# Nanobody substitutions against Enhancer of rudimentary

Enhancer of rudimentary is a small, conserved eukaryotic protein, taken here from a Mucorales fungus. The binding site combines a helical face with neighbouring strands and loops, and the binder is a 116-residue nanobody.

Target sequence: MGNHTILLLQAHPGQSSRTYFDFPTESEAMDHIAGLYEVRLAKENPNAGQVQYRAEDLFRFIDTYKEFVALVFDPNALTYQPRDKDWIKDRLIAHFSGQQAEELPPVNQQPRYNSSHHQRRRRH

Starting binder: QVQLQESGGGLVQAGGSLRLSCVASGRTLGRFSAVWFRQAPGKERKFVAAITHINIEYAESVKGRFTISRDNAKNTVHLQMNSLKPEDTAVYYCHSFSFASSQYYWGKGTQVTVSS

Co-folded model of the target and the binder:
Amino acid sequence: MGNHTILLLQAHPGQSSRTYFDFPTESEAMDHIAGLYEVRLAKENPNAGQVQYRAEDLFRFIDTYKEFVALVFDPNALTYQPRDKDWIKDRLIAHFSGQQAEELPPVNQQPRYNSSHHQRRRRH
Amino acid sequence: QVQLQESGGGLVQAGGSLRLSCVASGRTLGRFSAVWFRQAPGKERKFVAAITHINIEYAESVKGRFTISRDNAKNTVHLQMNSLKPEDTAVYYCHSFSFASSQYYWGKGTQVTVSS
Repeated sequence: MGNHTILLLQAHPGQSSRTYFDFPTESEAMDHIAGLYEVRLAKENPNAGQVQYRAEDLFRFIDTYKEFVALVFDPNALTYQPRDKDWIKDRLIAHFSGQQAEELPPVNQQPRYNSSHHQRRRRH
Repeated sequence: QVQLQESGGGLVQAGGSLRLSCVASGRTLGRFSAVWFRQAPGKERKFVAAITHINIEYAESVKGRFTISRDNAKNTVHLQMNSLKPEDTAVYYCHSFSFASSQYYWGKGTQVTVSS
């Protein structure tokens, strides 16, 4: 049973940028966060054949938000527990590591830990 | 190898409609973002619409006229284009990128021409 998760997001100080999304599970919430960043990357790189990326770039993206909070249902307490950006970043790392184990491409050819140094992120 | 194939382009009069499709082979689109771009002659590619798990975005110029959707059973993403205008004339490209799997793909494009 996944924990119901509500994301509370505010991209800018104005109230018009406030929004929320709810998900049956934390995993789906993490997929949504990845999707926000993936769309941003696509918009920024419309002609690129390939785009390098790092976890730090995703974390910087999250840090640009005025508010970025997860409310995660705790079935023992029957309440939603607020989680901040640092918690979310840790969960994203765990989430991506789990997905990579299930859907492994040839990992040594992609920008993982060995190729996450700054100069290697831009590939053609 | 993973490939994206667009279809559904063509010639249509202003005010008309077209439905574009993007079919993926070799991967499932259901967990990944799918994005439509367009490129008019002599111009850069521009964002049109994107769909993720539950989030949908549109370029301001197409809001209210275009609808992006996904059919996971057919591994297909659609772009329904209504109330077409001559400025919508472009090659439309399907794009898919997953941060988690480091996969990044473009289709070959489909031409949309809207006559006055």

Numbering is sequential along each chain, not by an antibody scheme. All structures and outcomes are computed predictions, and none has been measured.

Initially, binder R31 and E57 form salt bridges with target D31 and K43. In CDR3, binder F97 and F99 pack around target E38 and Y53, while the framework covers target A42, K43 and P46. Each step modifies the best design so far and is compared with it.

## Step 1: S33→Q + F99→V + A100→V + S102→Y

Predicted affinity falls, and the binder has no reliable pose. Binder S33 originally hydrogen-bonds to target E38, and F99 packs against target Y37, E38, Y53, L58 and F96. Valine may fill that space poorly, although any of the substitutions could be responsible.

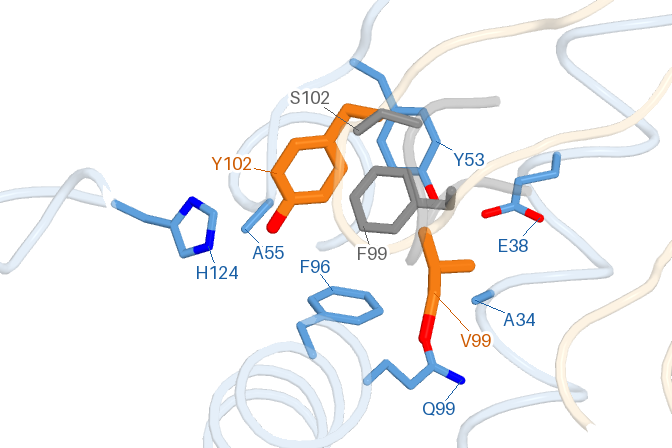
F99→V and S102→Y near target E38, Y53 and F96, with old side chains gray, new ones orange and target residues blue. The close-ups each come from a single predicted structure, whose polar contacts are dashed; the description keeps to bonds found in a majority of the models.

## Step 2: F99→Y + A100→F

This variant is expected to be a weaker binder, and its position is uncertain. Binder F99 gains a hydroxyl, while A100, which only grazes target F96, Q99 and Q100, gains a ring. Crowding is possible, and the starting design is retained.

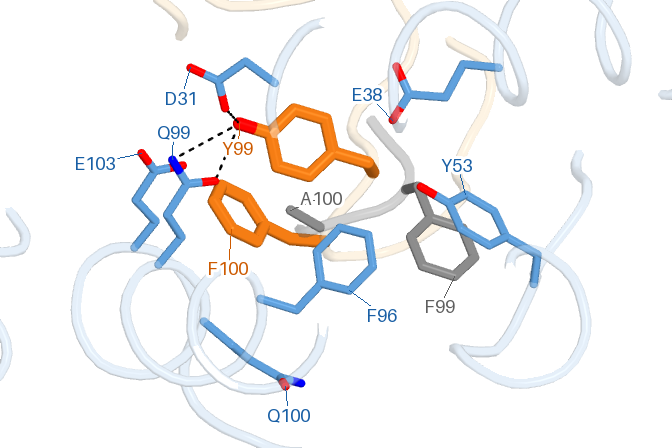
F99→Y and A100→F near target E38, Y53, F96 and Q100.

## Step 3: F32→K + F99→H

Predicted affinity rises, and both substitutions are kept. Binder H99 still packs against target Y37, E38 and F96, and now uses its side chain to hydrogen-bond to target E38 and Y53. A polar ring plausibly suits this partly charged pocket. Binder K32 brushes target Q99 and E103, whereas F32 had no stable partner, and binder R31 adds contacts with target S27, E28 and D31. The two substitutions cannot be credited separately.

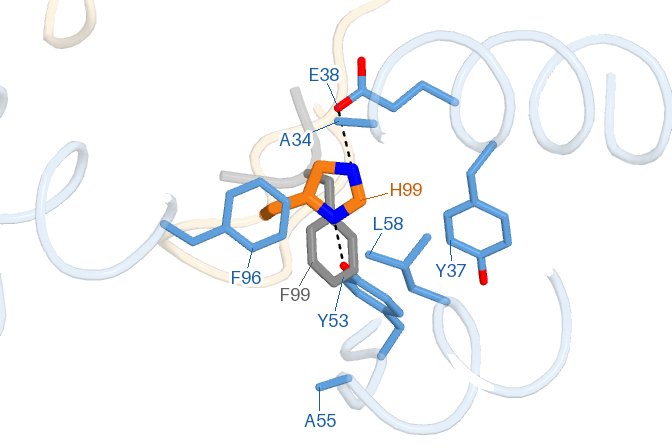
F99→H among target Y37, E38, Y53 and F96.

## Step 4: E57→D

Predicted affinity is lower, with no dependable pose. Aspartate keeps the charge but is one methylene shorter, so it may not reach target K43, the salt-bridge partner of binder E57.

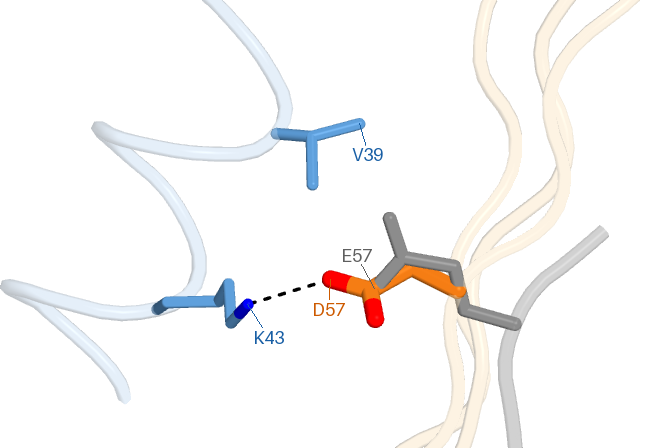
E57→D beside target V39 and K43.

## Step 5: R31→Y + F97→L + S98→H + S102→H

Predicted affinity falls sharply, and the complex is poorly defined. Tyrosine cannot reproduce binder R31's salt bridge with target D31, and leucine removes the ring that F97 lays against target E38 and Y53. Histidines also replace small serines near target E103 and Y53. Which change matters most is unresolved.

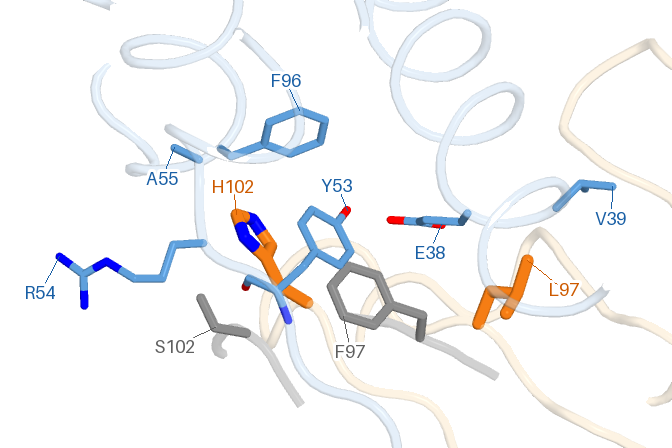
S102→H and F97→L near target E38, Y53 and F96.

## Step 6: T52→N

The variant is expected to bind more weakly and is not kept. Binder N52 retains threonine's packing on target G35 and adds a hydrogen bond to the backbone of target H32. Other contacts form too, but binder S33 and I54 lose their packing on target E38 and H32, respectively. These losses may outweigh the gains.

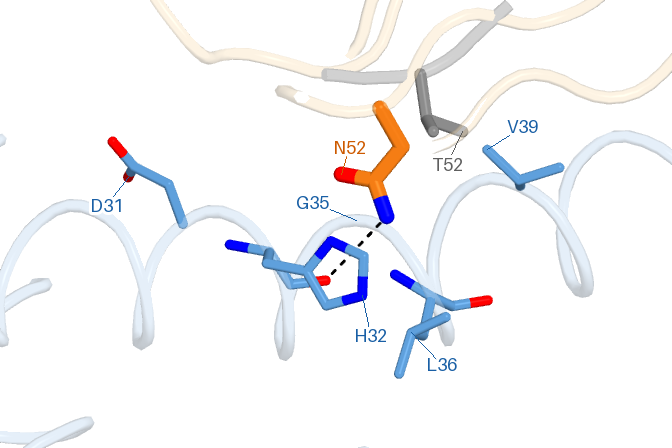
T52→N beside target H32 and G35.

## Step 7: K32→L + H53→Y + A100→K + Y105→Q

Predicted affinity is lower, and the pose shifts. Binder Y53 preserves histidine's contacts with target F23 and E28 and also reaches target H118. However, binder K100 barely meets target Q100, on which alanine packed, and binder L32 and Q105 have no stable partners. Binder S33 and F97 also stop packing on target E38 and Y53, respectively, which may contribute.

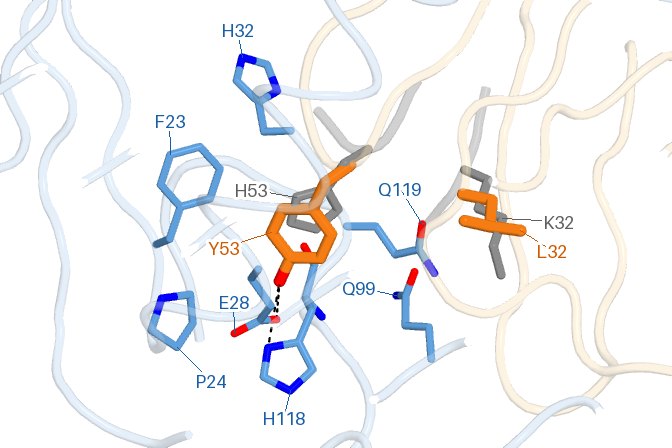
H53→Y and K32→L near target F23, E28, Q99 and H118.

## Step 8: T52→N + H99→Y

Predicted affinity falls, and no clear pose emerges. T52→N is already unfavourable alone in this background. Tyrosine may additionally disturb binder H99's hydrogen bonds to target E38 and Y53.

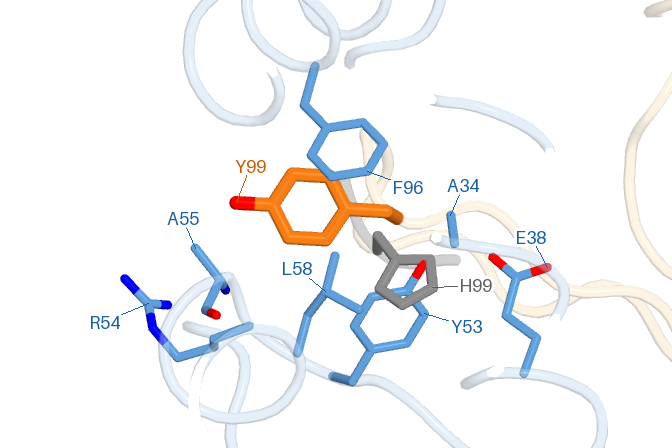
H99→Y near target E38, Y53, L58 and F96.

## Step 9: S33→N + H99→N

A weaker binder is expected, in a shifted pose. Binder N33 keeps a hydrogen bond to target E38 but packs on target V39 instead. Binder N99 bonds to the backbone of target V51 and lacks histidine's packing on target A34, Y37 and F96, suggesting that the pocket is less well filled.

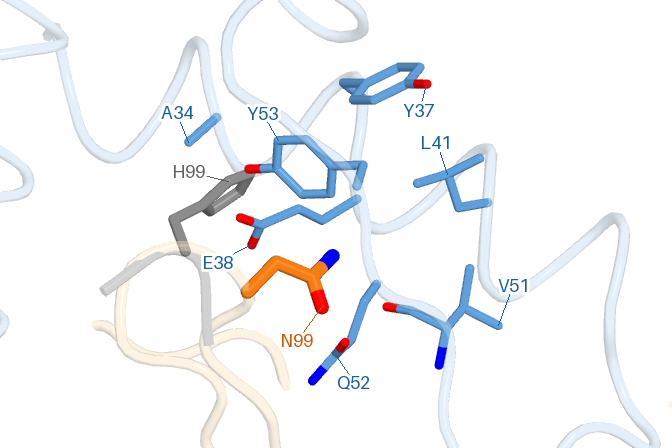
H99→N near target Y37, E38, V51 and Y53.

## Step 10: R31→K + H99→Y

Predicted affinity is much lower, and the binder cannot be placed reliably. Lysine keeps the charge but lacks the broad guanidinium group of binder R31, which contacts target S27, E28 and D31. Replacing binder H99 may disturb the contacts around target E38 at the same time.

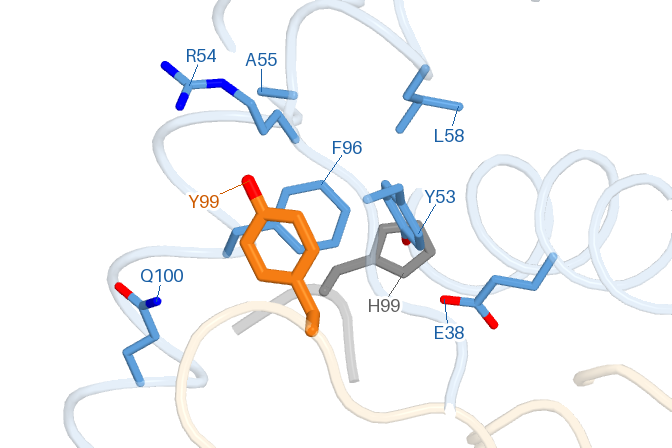
H99→Y near target E38, Y53, F96 and Q100.

## Step 11: R31→K + A50→L

Predicted affinity drops steeply, leaving the pose undetermined. Besides the change opposite target D31, leucine adds bulk where binder A50 already rests on target V39. It may crowd the helix, but its effect is not isolated.

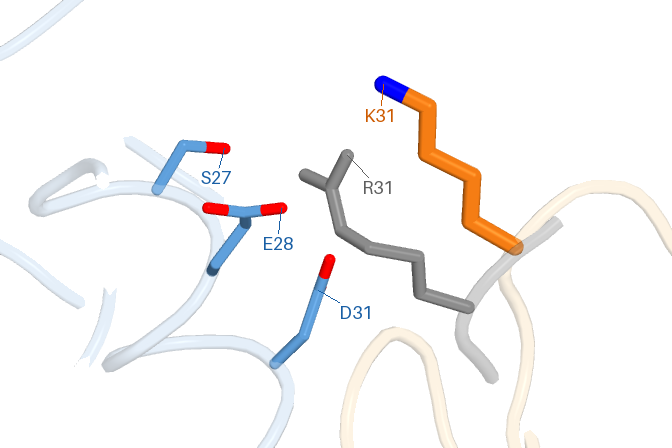
R31→K beside target S27, E28 and D31.

## Step 12: N55→D + S101→R

Predicted affinity is higher, and this pair is carried forward. Binder S101 has no stable contact, whereas R101 hydrogen-bonds to the backbone of target Q100 and E103 and packs along that stretch as far as target P106. Binder G26 also gains a backbone bond with target L104. Binder D55, like asparagine, only skims the target near H32. Arginine's reach is the likelier explanation, though it is not tested alone.

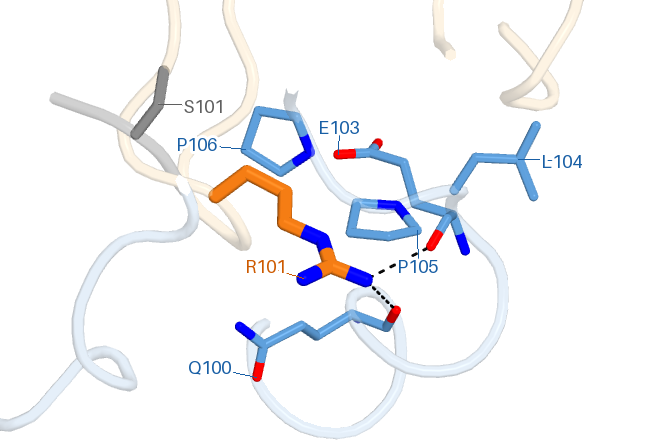
S101→R alongside target Q100, E103, P105 and P106.

## Step 13: R31→K + S102→G

A far weaker binder is expected, with no trustworthy pose. Binder R31's network around target D31 is again altered. Binder S102 only lightly touches target Y53 and Y113, so glycine removes little contact but may loosen CDR3.

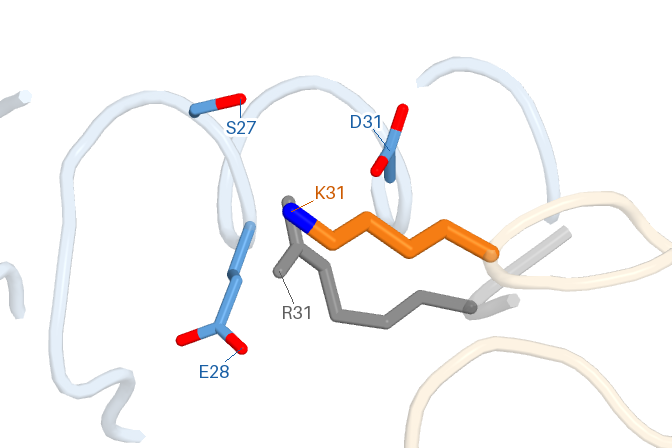
R31→K near target S27, E28 and D31.

## Step 14: R31→K + S33→P + H99→Y + Y104→S

Predicted affinity rises, and this becomes the best design so far, in a shifted pose. Binder K31 keeps the salt bridge with target D31. Binder P33 exchanges serine's hydrogen bond to target E38 for packing across target G35, E38 and V39, while binder K32 now forms a salt bridge with that glutamate.

Binder Y99 leaves histidine's pocket to pack on target Q99. Binder S104 replaces tyrosine's packing on target A48 with hydrogen bonds to target Q50 and V51, including a backbone pairing. A small side chain plausibly lets CDR3 approach this strand. R31→K and H99→Y appear earlier only in variants with lower predicted affinity, so their effect probably depends on the accompanying changes.

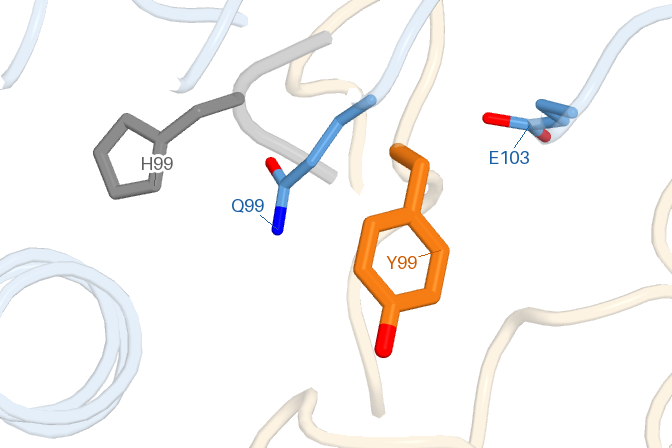
H99→Y near target Q99 and E103, with the old binder laid onto the new pose.

## Step 15: F97→R + S102→T

Predicted affinity is far lower, and the pose is no longer well defined. Arginine puts a flexible, charged chain where binder F97 packs on target E38, L41 and Y53. Threonine's branch could also disturb binder S102's backbone pairing with target Y53. Neither substitution is kept.

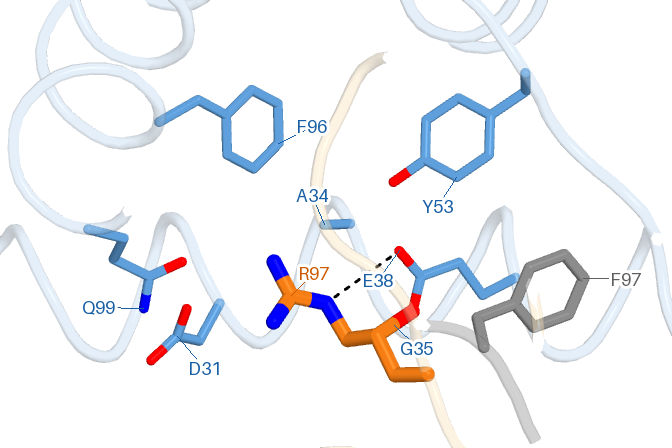
F97→R near target G35, E38, Y53 and F96.

## Step 16: T52→N

This variant is expected to be a stronger binder and is kept. In the shifted pose, binder T52 barely reaches the helix, whereas N52 packs on target G35 and hydrogen-bonds to both the backbone and side chain of target H32. Binder K31 switches its salt bridge from target D31 to E28. The contrast with step 6 suggests that asparagine helps here by filling a gap that threonine had previously occupied.

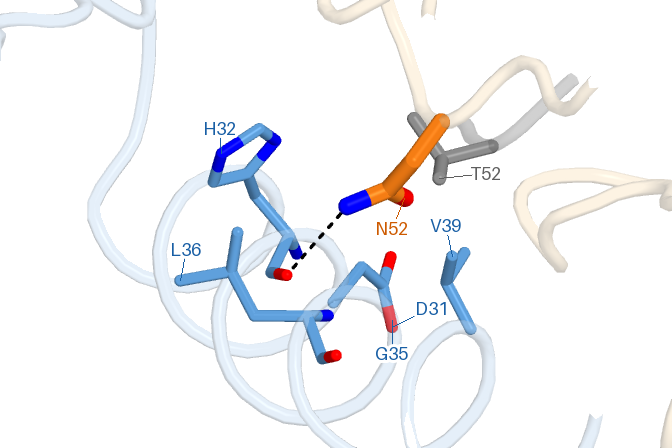
T52→N next to target H32 and G35.

## The best design

Step 16 gives the best design overall, with a confidently modelled interface and much higher predicted affinity than the start. It carries R31→K + F32→K + S33→P + T52→N + N55→D + F99→Y + S101→R + Y104→S.

Final binder: QVQLQESGGGLVQAGGSLRLSCVASGRTLGKKPAVWFRQAPGKERKFVAAINHIDIEYAESVKGRFTISRDNAKNTVHLQMNSLKPEDTAVYYCHSFSYARSQSYWGKGTQVTVSS

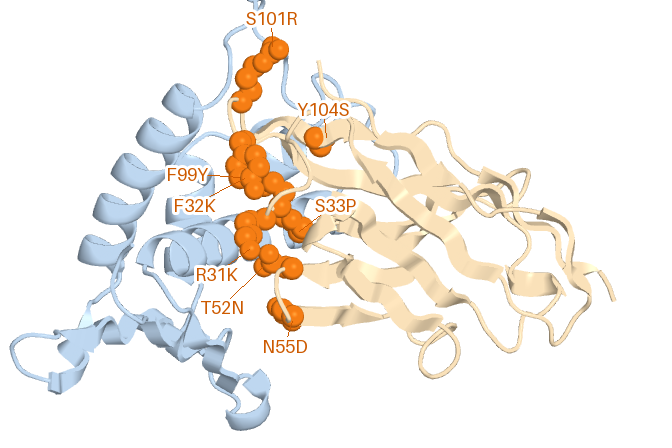
The final complex, with the target pale blue, the binder pale orange and side chains that differ from the start as orange spheres.

## What the predictions favor for this target

The predictions favor complementary charges along the target helix: basic residues at binder 31 and 32 facing target E28, D31 and E38, and glutamate at binder 57 reaching target K43. Between them, compact binder P33 and A50 cover target G35 and V39, while N52 bonds to target H32 in the final pose.

Aromatic packing comes from binder F97 against target L41 and Y53, and from framework F37, F47 and W106 around target A42, K43 and P46. Serines at binder 102 and 104 accompany backbone pairing with target Y53 and V51. The preference at binder 99 appears to depend on pose, with histidine in the pocket by target E38 or tyrosine outside it.

The clearest change to avoid is shortening binder E57 to aspartate. Replacing F97, enlarging A50 or altering S102 is also suspect, although each is tested only in combination. Substitutions at binder 31, 52 and 99 are best reassessed whenever the pose changes.